Scientist: The target is coenzyme PQQ synthesis protein D (PqqD) from Turicibacter: MTLSTVVERNHDIDATEIDGEKVMMDLERGQYFMLNGVGSVIWDLTAEPISVQGIVEKLIAEYEVTADECELEVKDFLHELHHANLVMIHA

The starting nanobody, numbered sequentially rather than by an antibody scheme, is: QLQLVESGGGLVQAGGSLRLSCTASGSFDRMGWFRQGPGKEREFVAYIRLSDGSTYYADSVKGRFTISRDNAKNTLYLQMNSLKSEDTAVYYCAAVRLGGLLSSFVWGKGTRVTVSS

Co-folded model of the target and the binder:
């Protein structure tokens, strides 16, 4: 995964909100997940195809974080989302 | 390592009461109850934030159900009053530990509640 990698959320996953926190349901696999804080922001950014760099740029404009720290955290998070079948990586 | 065990389900007449229990074998940040009625998807019922005790309820159960916990016993309760036939479902204890931006739910095996007229 690089800064130029494009991701998009898996639109087959249902999501709802409980007490301001997002709950995602993969009904086919019977798995449920919760997103917190910045994770919810990133999830919203992936509603349409977006590059890792595009995500990082939006986050550093809004949060007090260095670009290098943000890139590492975003890549780790997107890897978790991809492993959980919550986002797709476009080739 | 994280395990949830529900108990307290059963057959009860409409208008009656029932208390569900969920014993946890781990530490969680959020706990709650979901239910799945016949032919329906699993739906949210009630939720408690363990750090401050804040509670949240689905509209369909608000005022009739009360979620609570006993930290000493690591046990979550759901007091169900004024039960209706629509409350018939398998009730699942659910919990999540917030260790990052994405956390998965841990589920119990469920306990069946049947409300008869």
């Amino acid at each position: 995964m690089t800064l130029s990698t494009v991701v998009e959320r898996n639109h087959d996953i249902d999501a709802t909100e409980i007490d301001g926190e997002k709950v995602m349901m993969d009904l086919e696999r019977g798995q449920y997940f919760m997103l917190n804080g910045v994770g919810s922001v990133i999830w919203d950014l992936t509603a349409e195809p977006i590059s890792v760099q595009g995500i990082v740029e939006k986050l550093i404009a809004e949060y007090e974080v260095t670009a290098d720290e943000c890139e590492l955290e975003v890549k780790d998070f997107l890897h978790e989302l991809h492993h959980a079948n919550l986002v797709m990586i476009h080739a | 390592q994280l395990q949830l065990v529900e108990s307290g389900g059963g057959l009860v007449q409409a208008g009656g009461s029932l208390r569900l229990s969920c014993t946890a074998s781990g530490s969680f940040d959020r706990m709650g109850w979901f239910r799945q009625g016949p032919g329906k998807e699993r739906e949210f019922v009630a939720y408690i934030r363990l750090s401050d005790g804040s509670t949240y309820y689905a509209d369909s159960v608000k005022g009739r159900f009360t979620i609570s916990r006993d930290n000493a016993k690591n046990t979550l309760y759901l007091q169900m009053n004024s039960l209706k036939s629509e409350d018939t479902a398998v009730y699942y204890c659910a919990a999540v530990r917030l260790g990052g931006l994405l956390s998965s739910f841990v589920w119990g095996k469920g306990t069946r509640v049947t409300v008869s007229s």

Colleague: Every structure and outcome here is computed, with nothing measured in a lab.

Scientist: The first trial is Leu101Phe. The binder's leucine touches target Gly39 and Phe77 and shares a backbone hydrogen bond with Asn36. What happens?

Colleague: The substitution is predicted to impair binding, so the starting design remains our reference. No reliable binding pose emerges, leaving the cause unclear.

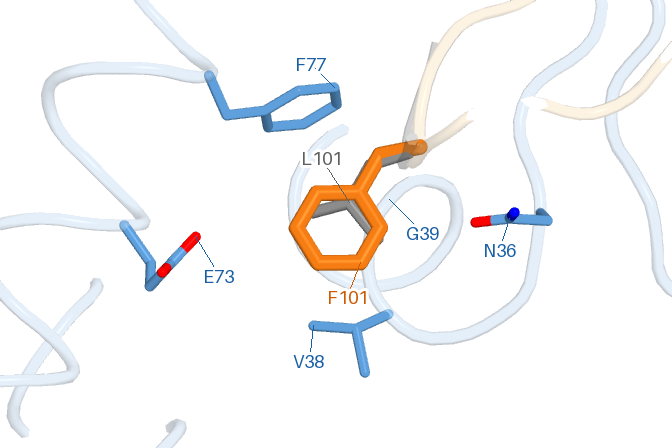
Leu101Phe is shown with the old side chain gray, the new one orange, and target residues including Asn36, Gly39 and Phe77 blue. These views use one predicted model apiece and draw its polar contacts as dashes; the discussion ignores those that don't recur across predictions.

Scientist: What about Ser103Gly, Ser104Pro and Phe105Ile together? Ser103 bonds to target Met34's backbone, Ser104 touches Phe33, and Phe105 covers Val23 and Tyr32 through Met34.

Colleague: They are predicted to be beneficial and give a new reference. Backbone bonds to target Met34 and Tyr32 persist. Binder Leu101 gains packing against Asn36 and Val38, while Leu102 loses Leu81 and Leu86, and position 105 loses Met34. The loop may settle differently, but no single substitution can take credit.

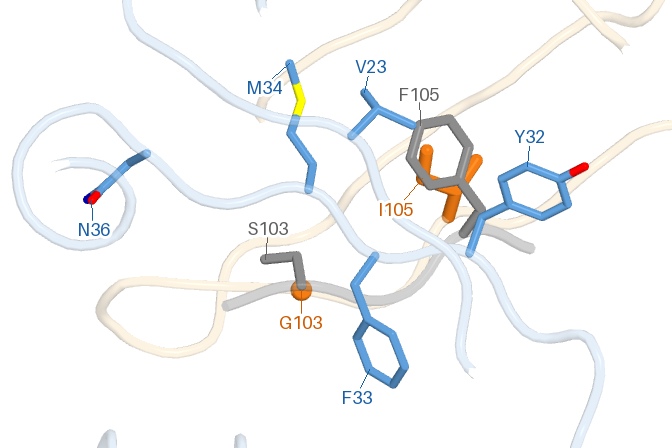
Phe105Ile and Ser103Gly appear beside target Val23, Tyr32, Phe33 and Met34.

Scientist: And Pro104Leu, where proline rests against target Phe33?

Colleague: That is predicted to be deleterious, so proline stays. Leucine still touches Phe33, and binder Leu102 regains target Leu81, so the contacts don't explain it.

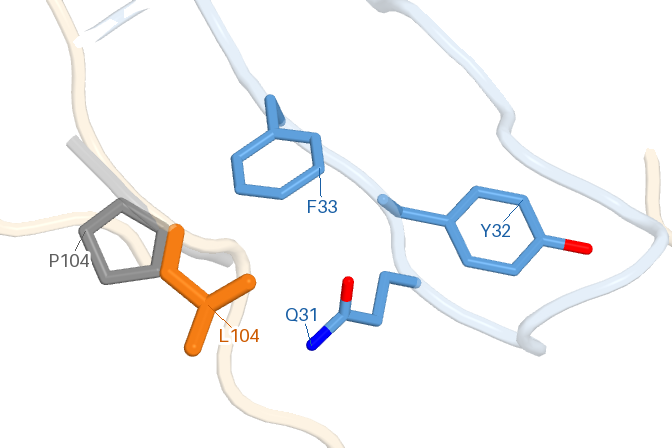
Pro104Leu is shown with target Gln31, Tyr32 and Phe33.

Scientist: How does Leu101Phe fare in this reference, where leucine touches target Asn36, Val38, Gly39 and Phe77?

Colleague: Here it is predicted to improve binding, and it is kept. The ring retains those contacts and reaches target Ile42 and Glu73, plausibly filling more space between helices. Binder Ile105 also gains a hydrogen bond to target Gln31. The same substitution can evidently help or hurt depending on its neighbours.

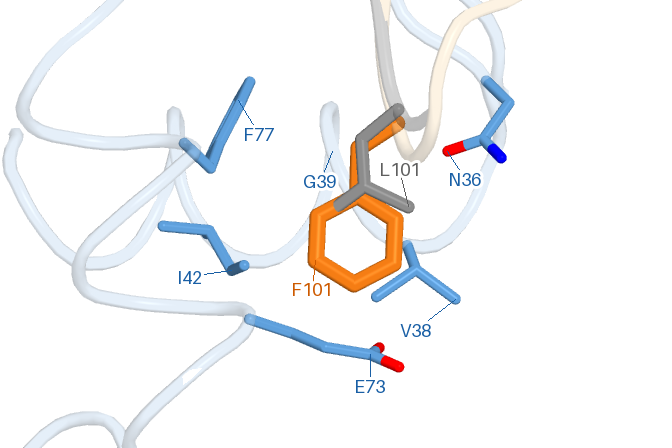
Leu101Phe sits among target Val38, Ile42, Glu73 and Phe77.

Scientist: Next is Leu102Ile. This leucine lies against target Phe33, Leu35, Phe77 and Glu80.

Colleague: A benefit is predicted, and isoleucine joins the reference. Its partners are the same, though binder Pro104 loses contact with target Gln31. Branching nearer the backbone may suit this largely hydrophobic site between strand and helix.

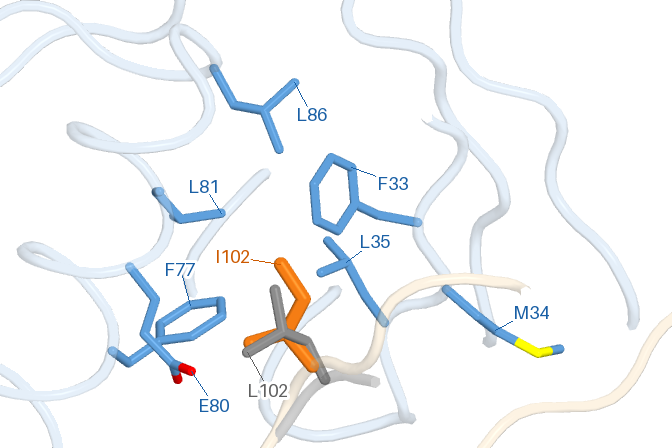
Leu102Ile faces target Phe33, Leu35, Phe77 and Glu80.

Scientist: What of Arg49Pro, Phe101Glu and Gly103Phe? Arg49 forms a salt bridge with target Glu21, Phe101 meets the helices, and Gly103 bonds to Met34's backbone.

Colleague: The set is predicted to impair binding severely and is dropped. There is no dependable pose. Removing a salt bridge, burying a charge or crowding the backbone pairing could each contribute.

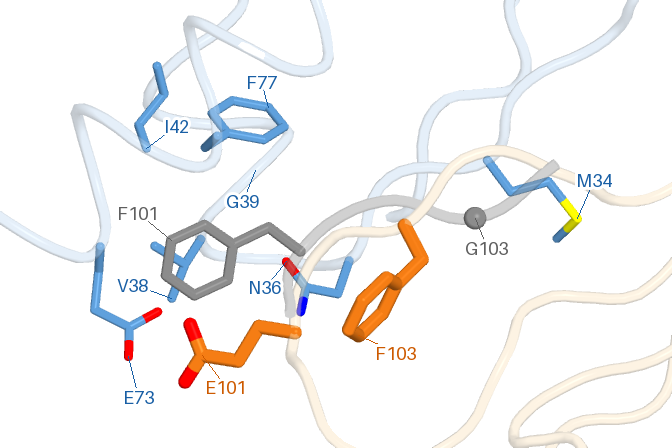
Phe101Glu and Gly103Phe are drawn with target Met34, Asn36, Ile42 and Phe77.

Scientist: And Ser51Ala, at a binder position with no consistent target contact?

Colleague: It is predicted to be neutral, and the reference keeps serine. Alanine makes no lasting contact either, which probably explains it.

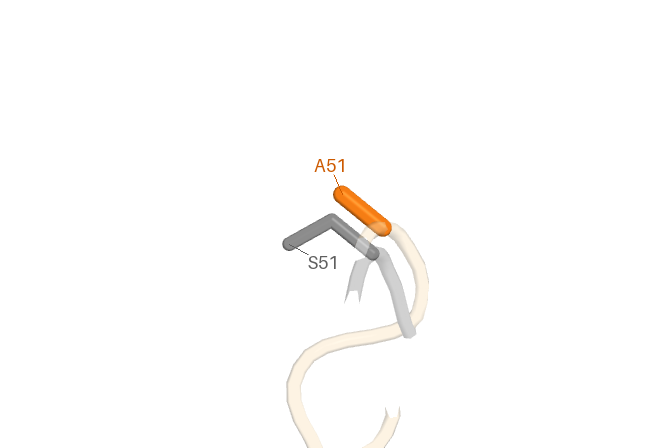
Ser51Ala is shown with no target residue close enough to draw.

Scientist: What does Pro104Phe do, starting from proline's contact with target Phe33?

Colleague: The prediction is strongly deleterious, so proline remains. Phenylalanine keeps that contact, but binder Ile105 loses target Val23. A bulky hydrophobic group here may displace its neighbour.

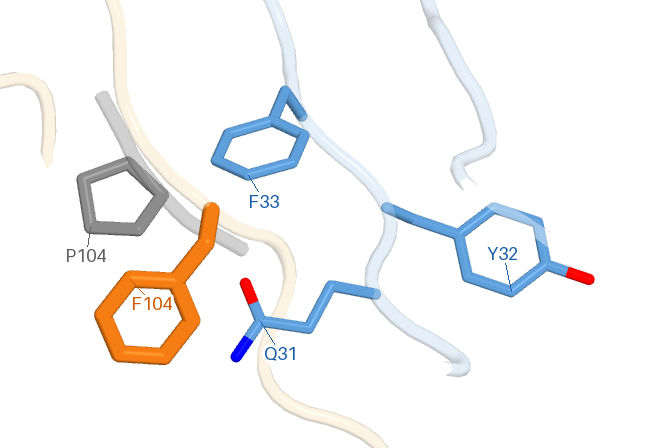
Pro104Phe appears alongside target Gln31, Tyr32 and Phe33.

Scientist: Then Arg30Tyr. The arginine forms a salt bridge with target Glu21 and touches Met34.

Colleague: Tyrosine is predicted to impair binding and is not adopted. It touches both residues and hydrogen-bonds to Glu21. Binder Leu98 gains target Asn36, while Ile105 loses Val23. A neutral hydrogen bond probably replaces the charge pair poorly.

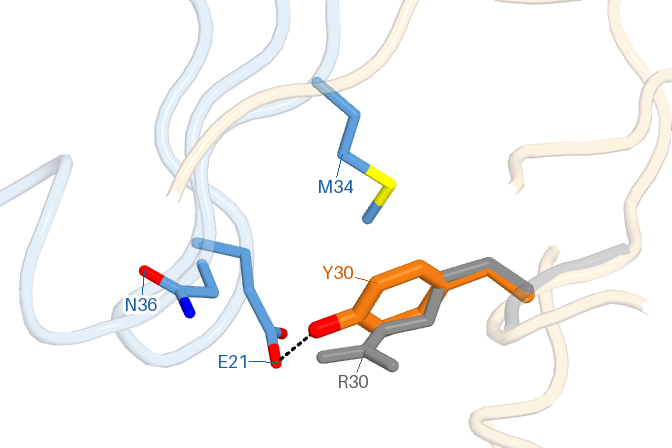
Arg30Tyr is shown near target Glu21, Met34 and Asn36.

Scientist: Suppose Phe101Leu, Ile102Leu and Ile105Phe restore the starting residues. Currently Phe101 reaches target Ile42 and Glu73, Ile102 meets Leu35 and Phe77, and Ile105 touches Val23, Tyr32 and Phe33.

Colleague: Predicted binding is greatly impaired, and the reference stands. Leu101 falls short of target Ile42 and Glu73, although Leu102 adds Leu81 and Phe105 adds Met34. Fit seems to matter more than simply adding partners, but the individual effects are not separated here.

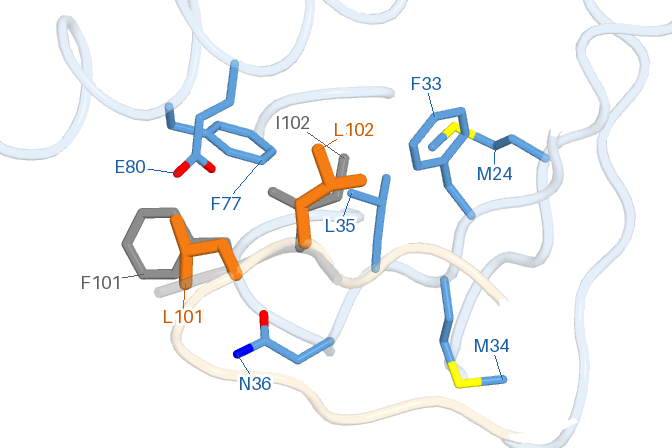
Phe101Leu and Ile102Leu are drawn with target Phe33, Leu35, Asn36 and Phe77.

Scientist: How about Ile102Val, where isoleucine contacts target Phe33, Leu35, Phe77 and Glu80?

Colleague: Valine is predicted to be beneficial and carries forward. It keeps those partners, and binder Pro104 regains target Gln31. Being smaller but still beta-branched, it may let the loop sit more snugly.

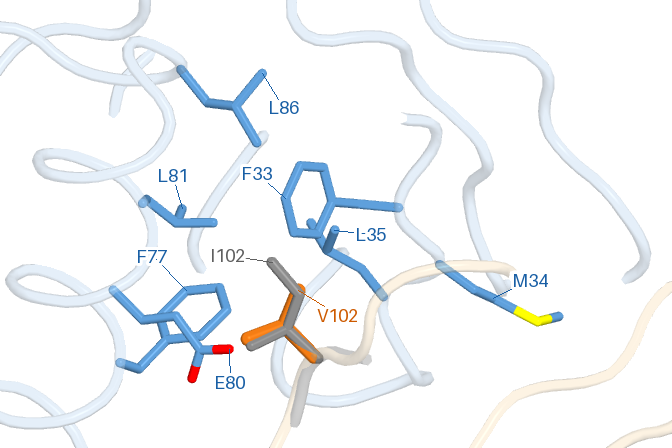
Ile102Val lies beside target Phe33, Leu35, Phe77 and Glu80.

Scientist: And Phe101Ile? The ring lies against target Asn36, Val38, Gly39, Ile42, Glu73 and Phe77.

Colleague: That is predicted to be highly deleterious, so phenylalanine stays. Without a trustworthy pose, I can only suggest that a shorter, branched side chain cannot fill the ring's space.

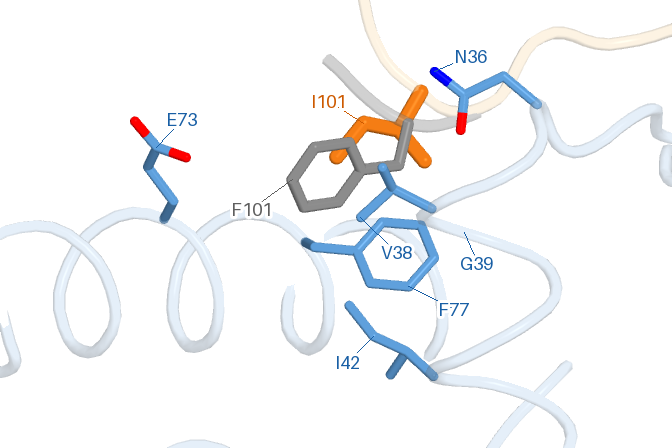
Phe101Ile is shown among target Val38, Ile42, Glu73 and Phe77.

Scientist: What follows from Pro104Glu, with proline now touching target Gln31 and Phe33?

Colleague: The predicted effect is neutral, and proline is retained. Glutamate keeps both contacts and hydrogen-bonds to Gln31, while binder Ile105 loses its bond to that residue. The gain and loss may cancel.

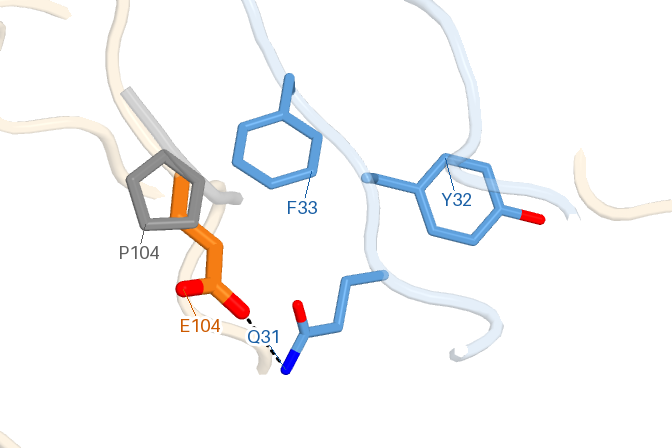
Pro104Glu appears with target Gln31, Tyr32 and Phe33.

Scientist: Next comes Arg49Phe, replacing an arginine paired with target Glu21.

Colleague: It is predicted to impair binding sharply and is discarded. The ring rests against Glu21 but cannot form a salt bridge, suggesting that this acidic patch favors a positive partner.

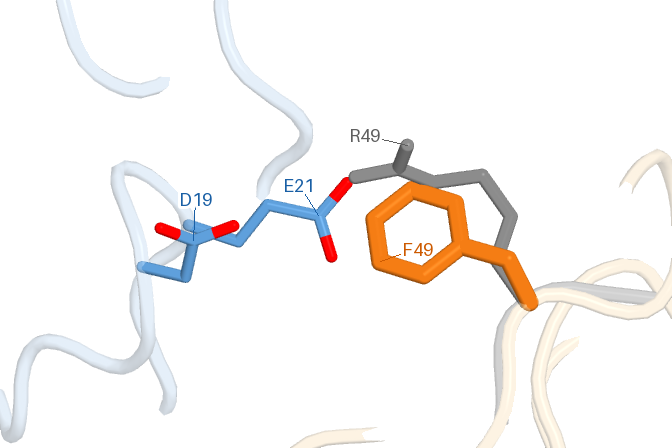
Arg49Phe faces target Asp19 and Glu21.

Scientist: What about Asp52Ser, Arg97Lys and Gly99Arg? The first two have no persistent target contact, and Gly99 only grazes target Glu80.

Colleague: Together they are predicted to improve binding, making a new reference. None of the new residues holds a contact, but binder Arg49 gains a hydrogen bond to target Asp19's backbone. A more positive binder may suit the acidic surface, though the responsible substitution is unknown.

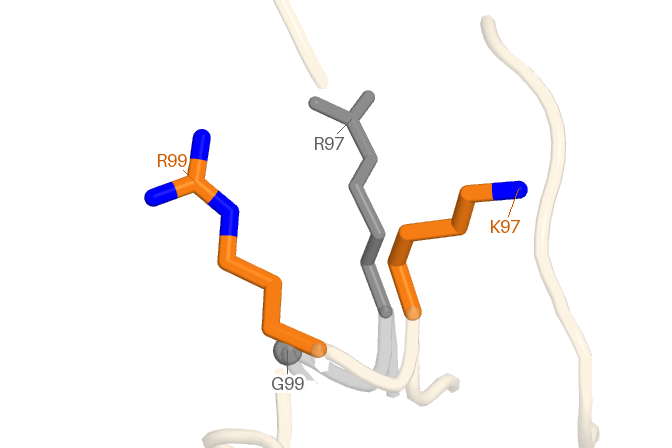
Gly99Arg and Arg97Lys are shown with no target residue near enough to draw.

Scientist: And Val102Leu? Valine now touches target Phe33, Leu35, Phe77, Glu80 and Leu81.

Colleague: A large impairment is predicted, so valine stays. Leucine, despite being longer, loses Leu81. That again suggests a preference for branching close to the backbone.

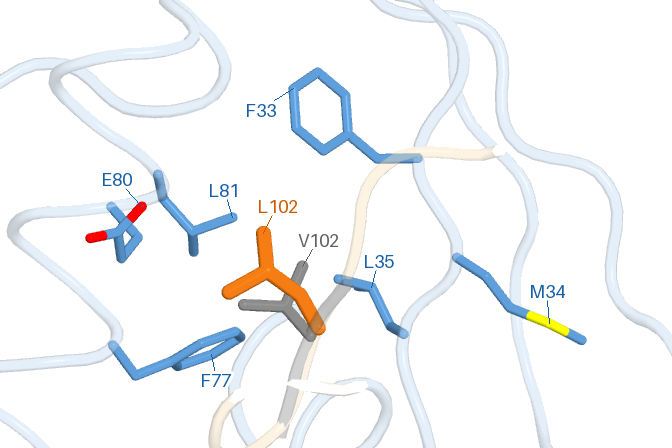
Val102Leu is drawn with target Phe33, Leu35, Phe77 and Leu81.

Scientist: Consider Tyr47Trp, Val102Trp and Pro104Trp. Tyr47 touches target Ile18 and Met34 and hydrogen-bonds to Glu21, Val102 occupies the site just described, and Pro104 meets Gln31 and Phe33.

Colleague: The combination is predicted to be deleterious and is set aside. Trp47 loses target Glu21 and Met34, Trp102 loses Leu81, and Ile105 loses Val23 and Gln31. Trp104 spreads onto target Asp26, Arg29 and Tyr32, and binder Phe34 and Leu98 gain contacts. The extra packing apparently cannot offset the losses, though no one tryptophan can be blamed.

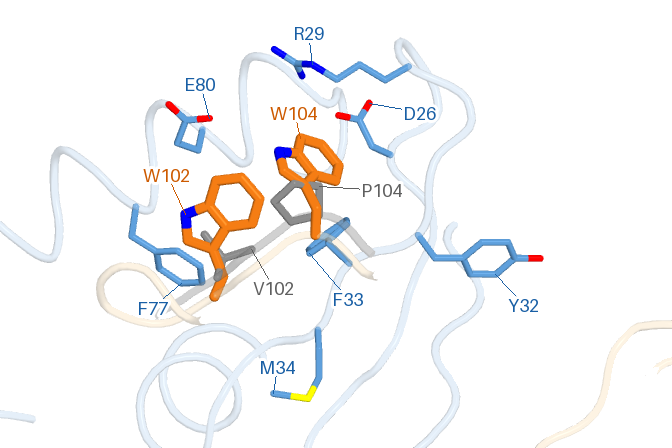
Val102Trp and Pro104Trp appear with target Asp26, Arg29, Phe33 and Phe77.

Scientist: What does Ile105Thr do? Isoleucine touches target Val23, Tyr32 and Phe33, and its backbone bonds to Gln31 and Tyr32.

Colleague: It is predicted to be strongly deleterious, leaving the reference unchanged. Threonine keeps only the packing and backbone bond with Tyr32. It is probably too small and polar for this hydrophobic patch.

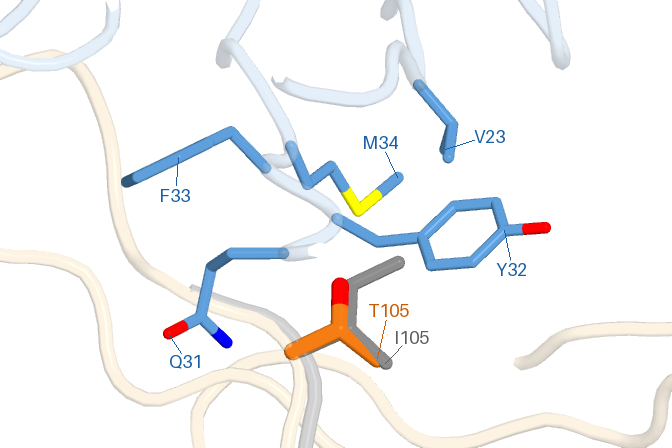
Ile105Thr sits beside target Val23, Gln31, Tyr32 and Phe33.

Scientist: Which design is best overall?

Colleague: The one carrying Asp52Ser, Arg97Lys, Gly99Arg, Leu101Phe, Leu102Val, Ser103Gly, Ser104Pro and Phe105Ile. Its interface is confidently modelled, and it is predicted to bind far better than the start.

Its sequence is: QLQLVESGGGLVQAGGSLRLSCTASGSFDRMGWFRQGPGKEREFVAYIRLSSGSTYYADSVKGRFTISRDNAKNTLYLQMNSLKSEDTAVYYCAAVKLRGFVGPIVWGKGTRVTVSS

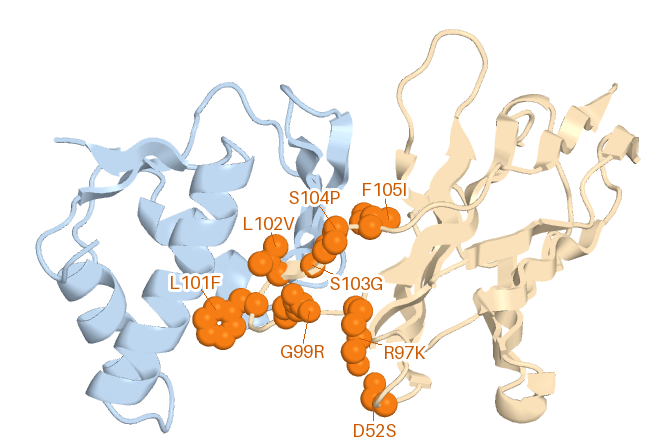
The final complex shows the target in pale blue and the binder in pale orange, with side chains that differ from the start as orange spheres.

Scientist: So what does this target want from a binder?

Colleague: The predictions favor a loop whose backbone at 101, 103 and 105 pairs with target Asn36, Met34 and Tyr32. With Gly103, Pro104 and Ile105 in place, they prefer phenylalanine at 101 against the helices and a small, beta-branched valine at 102. Position 105 suits a hydrophobic residue reaching target Val23, while 104 accepts proline or glutamate. Arginines at binder 30 and 49 complement target Glu21, with Tyr47 adding a hydrogen bond and packing against Ile18.

They disfavor replacing those arginines with aromatics, as well as isoleucine at 101, leucine at 102, large hydrophobic residues at 104 and threonine at 105.